# Side-chain replacements in a nanobody against an Acinetobacter equi pilus assembly protein

The site on this pilus assembly protein from Acinetobacter equi posed a mixed chemical problem. It offered a strand with backbone groups available for hydrogen bonding, acidic and basic side chains close together, and a nonpolar patch containing prolines. A binder had to cover the nonpolar surface while compensating any polar group that it stripped of water.

The target sequence was: MGVFMHNYELRIDLSDKEALYHSDMPYVLGGGLFIPSKLNVSMGEVLSIRLVLPEEEQEILLKAKVVWMSQKQNGIKPQGFGVQILGEDSIFYKAKAEKLLAGIKANARSSYTM

The starting nanobody (VHH), of 123 residues, was: QVQLQESGGGLVQAGGSLRLSCAASERTFSSSIMGWFRQAPGREREFLAQISGSGGRTYYAESVKDRTTISRDNAKNTVYLEMNNLNADDTGIYFCAAGRGGVMLVNGDAHYWGQGTQVTVSS

Folding the sequences together gives this model.
Amino acid sequence: MGVFMHNYELRIDLSDKEALYHSDMPYVLGGGLFIPSKLNVSMGEVLSIRLVLPEEEQEILLKAKVVWMSQKQNGIKPQGFGVQILGEDSIFYKAKAEKLLAGIKANARSSYTM
Amino acid sequence: QVQLQESGGGLVQAGGSLRLSCAASERTFSSSIMGWFRQAPGREREFLAQISGSGGRTYYAESVKDRTTISRDNAKNTVYLEMNNLNADDTGIYFCAAGRGGVMLVNGDAHYWGQGTQVTVSS
Repeated sequence: MGVFMHNYELRIDLSDKEALYHSDMPYVLGGGLFIPSKLNVSMGEVLSIRLVLPEEEQEILLKAKVVWMSQKQNGIKPQGFGVQILGEDSIFYKAKAEKLLAGIKANARSSYTM
Repeated sequence: QVQLQESGGGLVQAGGSLRLSCAASERTFSSSIMGWFRQAPGREREFLAQISGSGGRTYYAESVKDRTTISRDNAKNTVYLEMNNLNADDTGIYFCAAGRGGVMLVNGDAHYWGQGTQVTVSS
């Protein structure tokens, strides 16, 4: 896989904790995000992501690698891809996400029952 | 499957204001990024504004940010666009759009589109 120059930064607004909860992939090594997009990506591709998190006014610029892809919508799972957050951004993201989602875990692990 | 229905279009005098509504049919409306676009005759569709699912965060195209407000009422599954100080360049079809999963509409990733409502600005 050669160097891939991304012609645009992917902008993602997860400023609502519910949105972050649904996109967070805590089981991905180093932290991850599911991105329900039709953007044509390849496995292993590194993306630049401008991410807004809850309780933050400024965007956070992250590098992330595509580690999983869903090619079509299957019932409740939308088309999209999962990314692994890279480098020091992984540590920063994971710390933020754990704090932000702690209350949601207590209330919303049954998100389809709320 | 989300259905979006715009309303509030029509003839408006220059210098006046418009207020558009977009009613969504889906109960999960409050979890969706919602936004507005417009398309003038012979031109590309233009992003105007978007609002987060809770309504807590808004984004505006630079060209209209000083006279435009997006808002939502999640109890009514409705998103609104207000635009003041209209001029002839504001004539076009205004579309409501719904996103998915936090991806901003400016990326071109709108999942659902309304049919559009015509706004015509006369002098």

Residues were numbered sequentially along each chain, not by an antibody scheme. All structures and effects on binding were computed, not measured.

In the starting model, Gly102 and Met104 in the binder's third complementarity-determining region (CDR3) paired backbone to backbone with target Asp13 and Arg11, while CDR2 met target Asp16. Each step was made on, and compared with, the best design so far, called the reference.

(1) The p.Ser52Gly + p.Ser54Thr + p.Val103Ala variant, modelled with the target, seemed a far weaker binder. In CDR2, Ser54 had hydrogen-bonded to target Asp16 and Ser52 had made only light contact, while Val103 in CDR3 had grazed target Leu10 to Ile12, Ile35 and Pro36. The variant could not be placed reliably, so its contacts offered no explanation, and the starting design remained the reference.

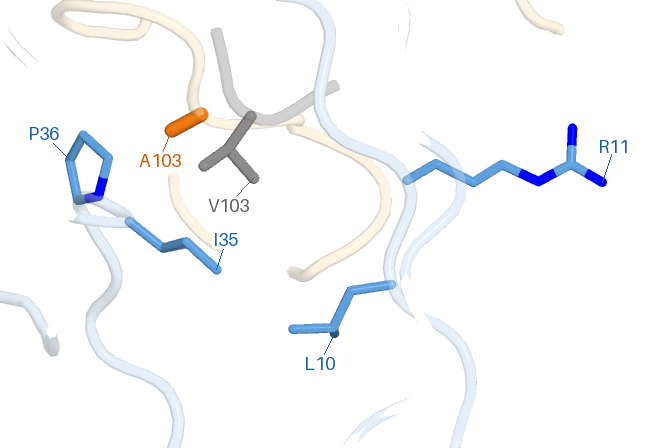
The p.Val103Ala replacement beside target Leu10, Arg11, Ile35 and Pro36, with the old side chain gray, the new one orange and target residues blue. In every panel, a dashed line is a polar contact in that particular model; some don't hold up in repeat predictions, and the text doesn't count them.

(2) Once p.Ser52Asn + p.Arg100Leu + p.His111Tyr was introduced, the nanobody became a tighter binder in prediction. His111 in CDR3 had only brushed target Gln73, whereas the larger Tyr111 lay against target Pro36, Ser37, Lys38, Pro78 and Gln79, hydrogen-bonding to Lys38 and the Gln79 backbone. Leu100 kept the arginine's contact with target Pro36, gave up Pro78 and Gln73, and bonded through its backbone to target Tyr112. Asn52 gained a hydrogen bond to target Ser15. Better coverage of the proline patch plausibly helped, although no replacement was isolated. This design became the reference.

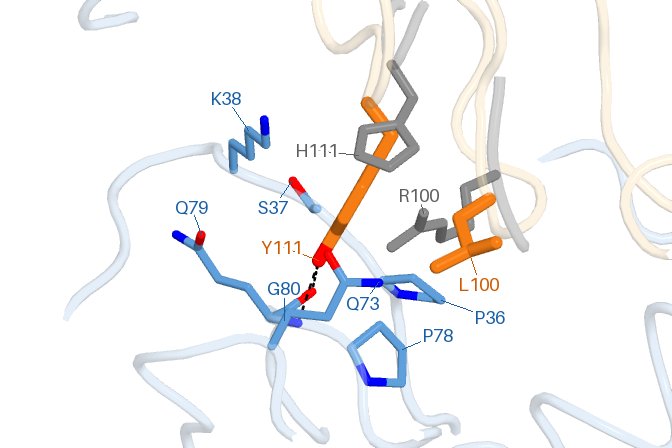
The p.Arg100Leu + p.His111Tyr replacements with target Pro36, Lys38, Gln73, Pro78 and Gln79.

(3) Predicted binding after p.Gly101Arg + p.Gly102Thr + p.Val103Leu was greatly reduced. In this CDR3 segment, Gly102 had paired with the backbone of target Asp13, and its neighbours had lightly touched target Pro36. No dependable complex emerged, perhaps because the enlarged segment no longer fitted along the target strand.

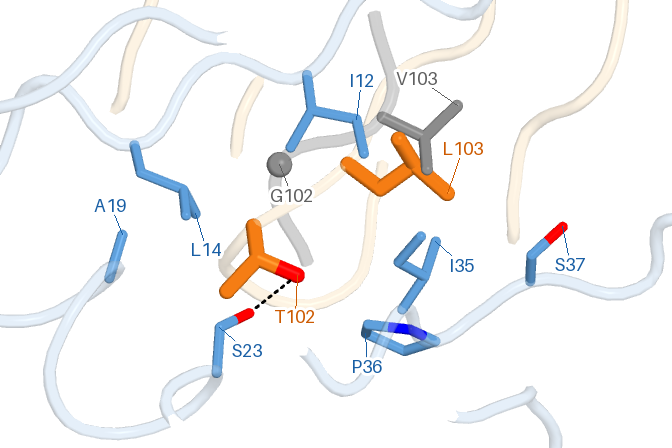
The p.Gly102Thr + p.Val103Leu replacements with target Ile12, Leu14, Ile35 and Pro36.

(4) Given p.Gly102Arg, the nanobody was expected to bind far worse. Arg102 retained the backbone pairing with target Asp13 and added salt bridges to target Asp13 and Asp16. However, the binder shifted, and its Gly53 and Ser54 lost their hydrogen bonds to Asp16. Complementary charge apparently did not repay the cost of accommodating a long side chain.

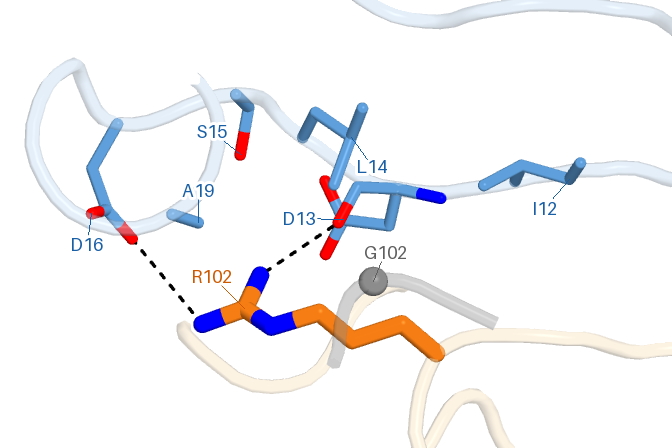
The p.Gly102Arg replacement with target Asp13, Leu14 and Asp16.

(5) Taken on its own, p.Gly102Ile appeared to disfavor binding in the model. Ile102 also preserved the backbone pairing, and it nestled against target Ile12, Leu14, Ile35 and Pro36. These added nonpolar contacts did not explain the decline. Together with the arginine result, it suggested a need for glycine's small size or backbone freedom.

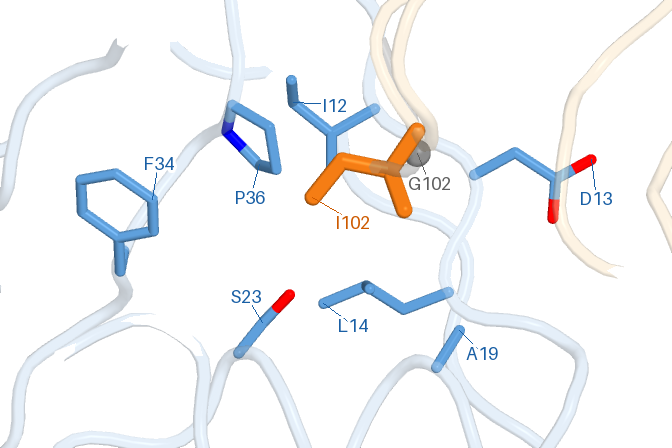
The p.Gly102Ile replacement with target Ile12, Asp13, Leu14 and Pro36.

(6) The computed verdict on p.Arg57Met + p.Leu100Val + p.Asn107Val was that it hurt binding severely. In CDR2, Met57 only skimmed target Val52, on which the arginine had rested. In CDR3, Val107 could not reproduce the asparagine's hydrogen bond to the backbone of target Arg11. Val100 touched target Pro36, Pro78 and Tyr112 but lost its backbone bond to the last. Any of these changes could have contributed.

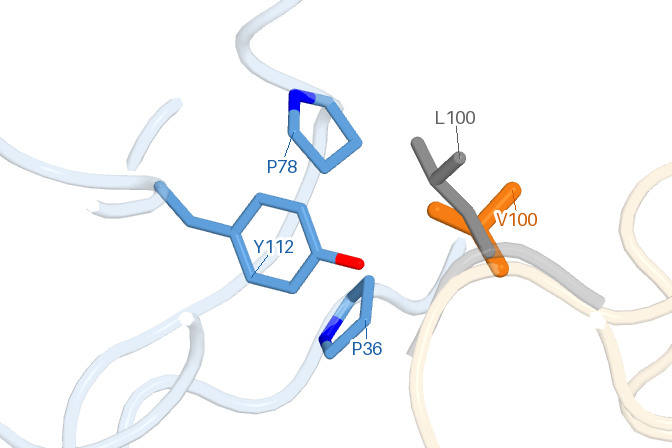
The p.Leu100Val replacement with target Pro36, Pro78 and Tyr112.

(7) The modelled p.Ile33Val + p.Met104Glu + p.Asp109Ser variant seemed about the same as a binder. Glu104 kept the backbone pairing with target Arg11 and formed a salt bridge with it, but also approached the like charge of target Asp13. Ser109 lost the aspartate's contacts with target Ser37, Lys38 and Leu39, and Val33 in CDR1 lost a faint one with target Asp13. Gains and losses may have cancelled, and the reference was retained.

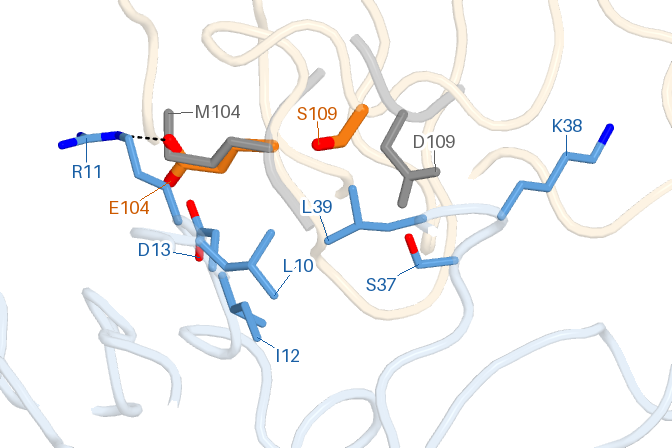
The p.Met104Glu + p.Asp109Ser replacements with target Arg11, Asp13, Ser37, Lys38 and Leu39.

(8) With p.Ile33Arg introduced, the nanobody became a weaker binder in prediction. Ile33 had scarcely reached target Asp13, whereas Arg33 lay against it in a salt bridge. The contacts alone did not account for the loss; possibly the ion pair returned less than it cost to desolvate and immobilize the arginine.

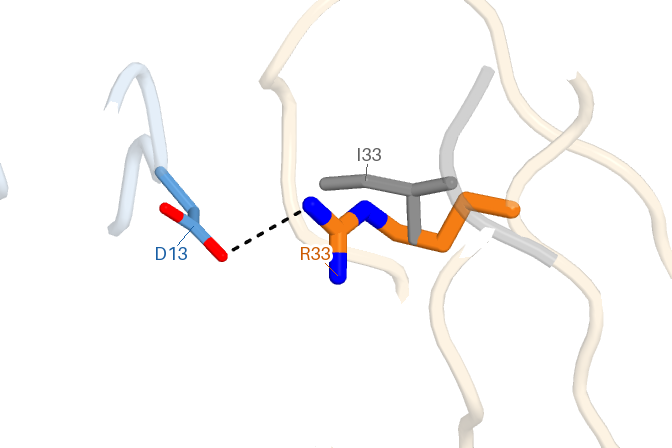
The p.Ile33Arg replacement with target Asp13.

(9) Computed binding after p.Gly101Asp + p.Val103Leu + p.Met104Pro was sharply reduced. Gly101 and Val103 had sat lightly against target Pro36, and Met104 had paired with the backbone of target Arg11. Proline lacks an amide hydrogen and may have disrupted that pairing, but the variant yielded no trustworthy binding geometry in which to check this.

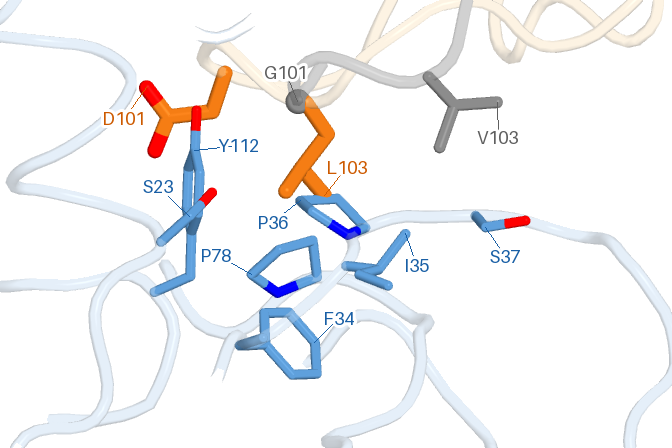
The p.Gly101Asp + p.Val103Leu replacements, laid onto the reference pose, with target Ile35, Pro36, Pro78 and Tyr112.

(10) Given p.Ser30Ile + p.Ser31Asn + p.Gly53Ser, the nanobody was expected to bind better. In CDR1, Ser31 had merely grazed target Glu18, but the longer Asn31 rested on and hydrogen-bonded to His22 of the target helix. Ser53 bonded to target Asp16 in place of the glycine's backbone bond, and binder position 30 made no lasting contact before or after. The new helix contact was a plausible but unisolated cause. All three replacements entered the reference.

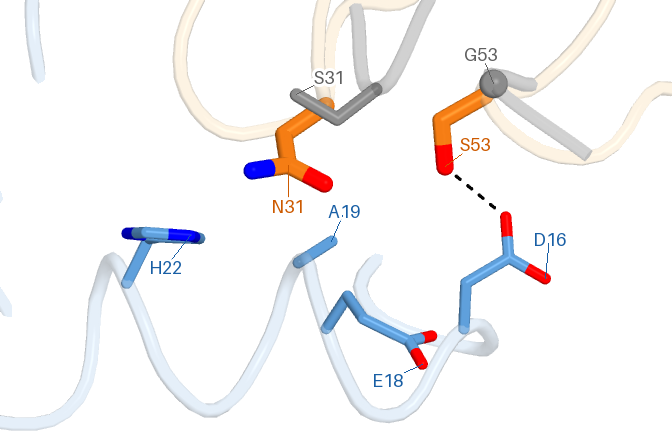
The p.Ser31Asn + p.Gly53Ser replacements with target Asp16, Glu18, Ala19 and His22.

(11) Taken together, p.Asn31Arg + p.Leu100Val + p.Met104Gln appeared strongly to disfavor modelled binding. Arg31 lost the hydrogen bond to target His22. Gln104 remained paired with target Arg11 but left Ile12 and Asp13, while Val100 still touched target Pro36 and Pro78. The lost helix bond or the altered shape at binder position 100 could have mattered, but the effects could not be separated.

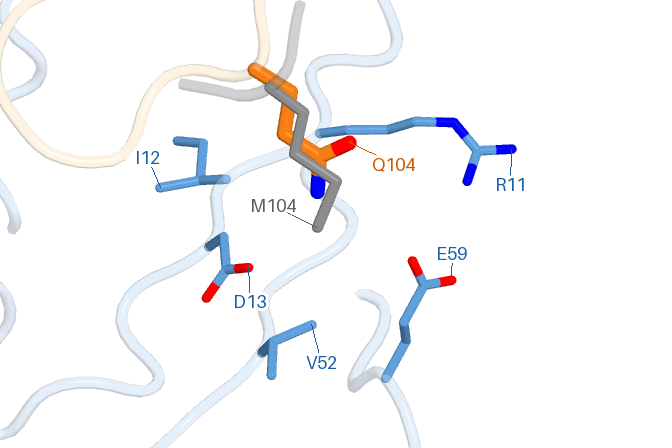
The p.Met104Gln replacement with target Arg11, Ile12 and Asp13.

(12) The prediction for p.Asn31Asp + p.Asn52Leu + p.Arg57Phe was that it hurt binding greatly. Asp31 lost target His22 and brought negative charge near target Asp16. Leu52 and Phe57 both lay on target Val52, but forfeited, respectively, a hydrogen bond to target Ser15 and a salt bridge to target Asp13. The CDR2 bonds to Asp16 also disappeared. This acidic, polar surface seemed poorly served by nonpolar groups and another carboxylate.

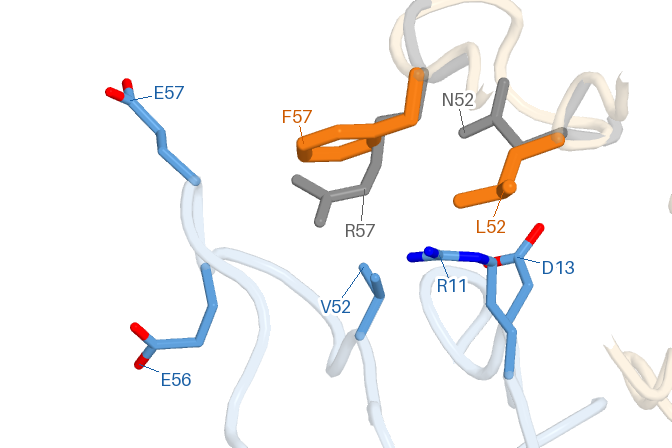
The p.Asn52Leu + p.Arg57Phe replacements, with the old binder laid onto the new pose, beside target Arg11, Asp13 and Val52.

(13) In the modelled complex, the p.Leu100Trp variant seemed a weaker binder. The indole kept leucine's contacts with target Pro36 and Pro78 and extended to target Gln73, Ile76 and Tyr112. The binder moved, however, losing hydrogen bonds from Asn31 to target His22 and from CDR2 to target Asp16. Wider local coverage apparently came at the expense of the other loops.

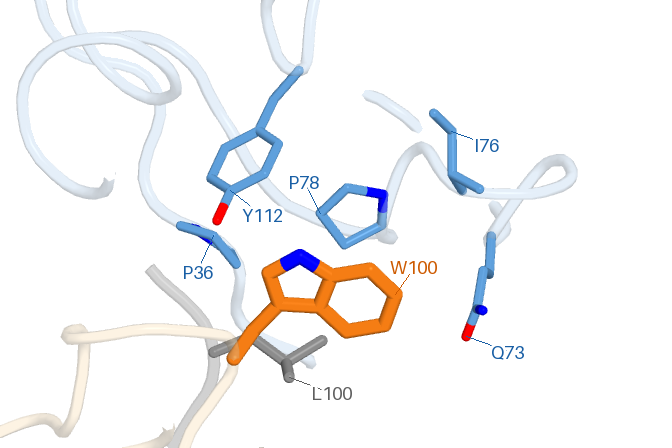
The p.Leu100Trp replacement with target Pro36, Gln73, Ile76, Pro78 and Tyr112.

(14) Once p.Leu100Thr was introduced, the predicted binding became far weaker. Thr100 still touched target Pro36 and Pro78, but binder Asn31 lost its hydrogen bond to target His22. A shorter, polar, beta-branched side chain probably matched the proline rings less well than leucine, even with the same neighbours.

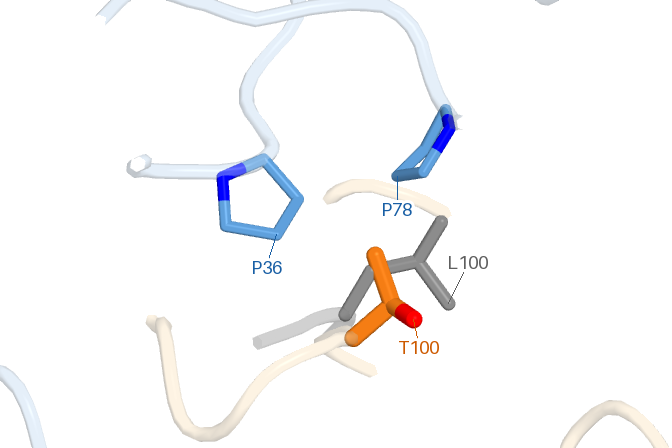
The p.Leu100Thr replacement with target Pro36 and Pro78.

(15) Modelled binding after p.Arg27Gly + p.Asn52Asp + p.Ser53Asn was much reduced. Asp52 lost the hydrogen bond to target Ser15, binder residues 53 and 54 lost theirs to target Asp16, and the bond from Asn31 to target His22 also broke. Gly27 in CDR1 gave up slight contact with target Gly75 and Ile76. Repulsion between Asp52 and the target's aspartates was one reasonable explanation.

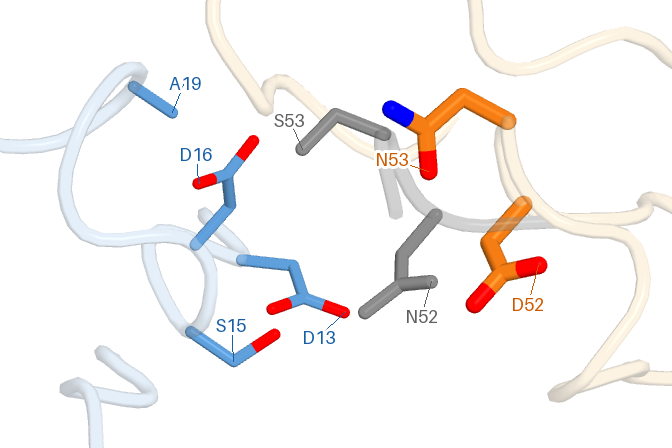
The p.Asn52Asp + p.Ser53Asn replacements with target Asp13, Ser15 and Asp16.

(16) Given p.Asn31Leu + p.Leu100Ile + p.Tyr111Phe, the nanobody was expected to bind worse. Leu31 could not keep the hydrogen bond to target His22. Phe111, lacking the hydroxyl, stayed on target Pro36 to Lys38 but lost Pro78 and the bond to the Gln79 backbone. Ile100 retained the proline contacts and added target Tyr112. The missing polar groups were likely contributors, though neither loss was tested alone.

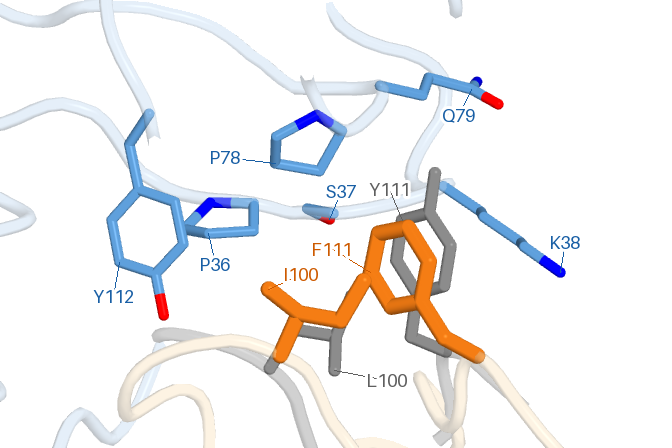
The p.Leu100Ile + p.Tyr111Phe replacements with target Pro36, Lys38, Pro78, Gln79 and Tyr112.

(17) Taken on its own, p.Met104Ser appeared to favor binding in the model. Ser104 kept the backbone pairing and packing with target Arg11 while shedding methionine's contacts with target Ile12 and Asp13. Binder Asn52 gained packing and a hydrogen bond with Asp13, although Ser53 and Ser54 lost their bonds to target Asp16. The smaller side chain may have let CDR2 settle against the strand, but the contacts did not make the net gain obvious. This variant became the reference.

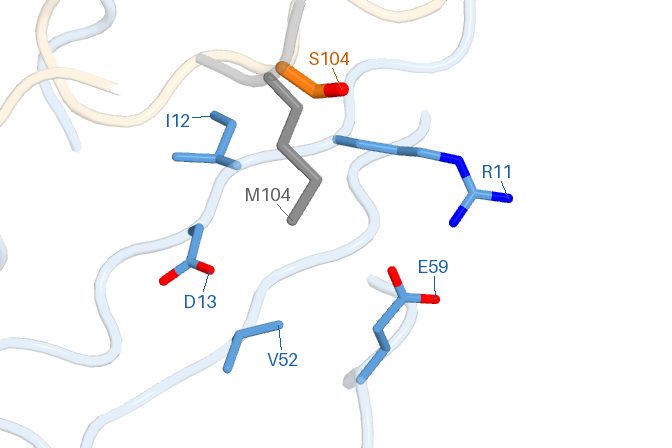
The p.Met104Ser replacement with target Arg11, Ile12 and Asp13.

(18) By computation, p.Arg27His + p.Asn107Arg + p.Tyr112Phe seemed not to matter for binding. His27 rested on target Ile76 as the arginine had, and Arg107 turned a faint contact with target Tyr8 into a firmer one. Binder Phe112 lost the tyrosine's hydrogen bond to target Gln73. These changes may have been minor or offsetting, and none was carried forward.

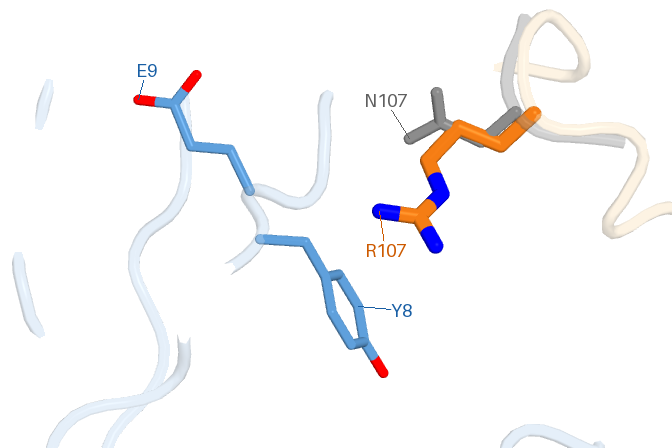
The p.Asn107Arg replacement with target Tyr8 and Glu9.

(19) The p.Arg27Gly + p.Leu100Phe + p.Asn107Ser variant, as modelled, seemed a far weaker binder. Gly27 lost target Ile76, Phe100 added target Tyr112 to the proline contacts, and Ser107 remained marginal. CDR2 recovered its bonds to target Asp16, but binder Asn31 no longer lay against target Glu18 and Ala19. As with tryptophan, an aromatic residue at position 100 accompanied lost CDR1 contacts, although Gly27 could equally have been responsible.

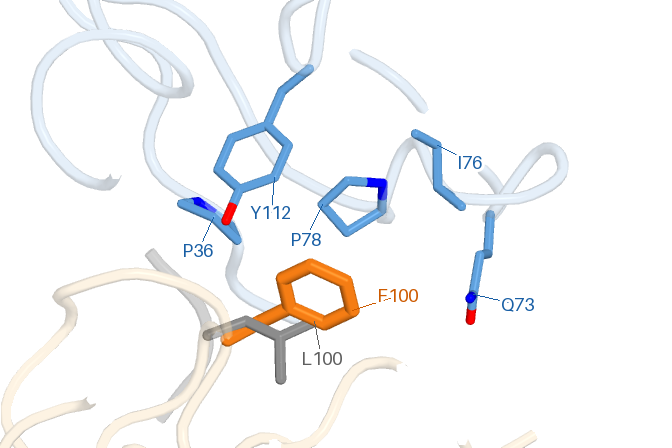
The p.Leu100Phe replacement with target Pro36, Ile76, Pro78 and Tyr112.

The best design was that of step 17, predicted to bind far better than the starting nanobody through a confidently modelled interface. It carried p.Ser30Ile + p.Ser31Asn + p.Ser52Asn + p.Gly53Ser + p.Arg100Leu + p.Met104Ser + p.His111Tyr.

Its sequence was: QVQLQESGGGLVQAGGSLRLSCAASERTFINSIMGWFRQAPGREREFLAQINSSGGRTYYAESVKDRTTISRDNAKNTVYLEMNNLNADDTGIYFCAAGLGGVSLVNGDAYYWGQGTQVTVSS

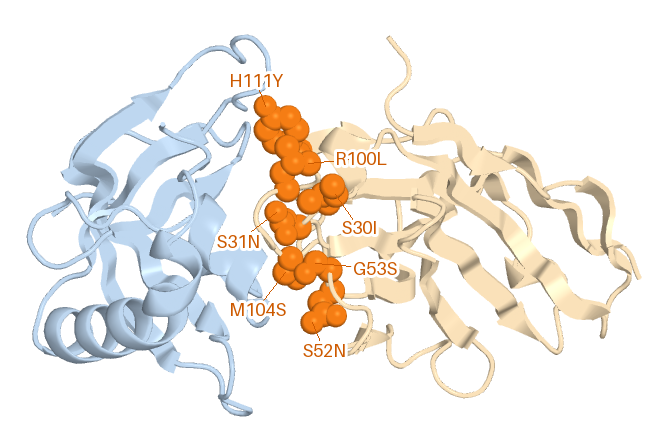
The whole final complex, with the target pale blue, the binder pale orange and side chains that differ from the start as orange spheres.

The predictions favored a binder whose CDR3 paired with the backbone of target Arg11 and Asp13 through small residues, glycine at 102 and serine at 104. Over target Pro36 and Pro78 they favored a medium-sized aliphatic leucine at binder position 100. These preferences rested on single replacements. Combined replacements gave less direct support for tyrosine at 111, with its ring on the proline patch and its hydroxyl available to target Gln79. They likewise supported neutral amides at binder positions 31, facing target His22, and 52, facing target Asp13 and Ser15, with Arg57 retained as a partner for Asp13.

The predictions disfavored bulk at binder position 102, aromatic or beta-branched residues at 100 and, more tentatively, proline at 104 or acidic residues at 31 and 52. Extra arginines at 33 or 102 were also best avoided, since each lowered predicted binding despite forming a salt bridge with the target.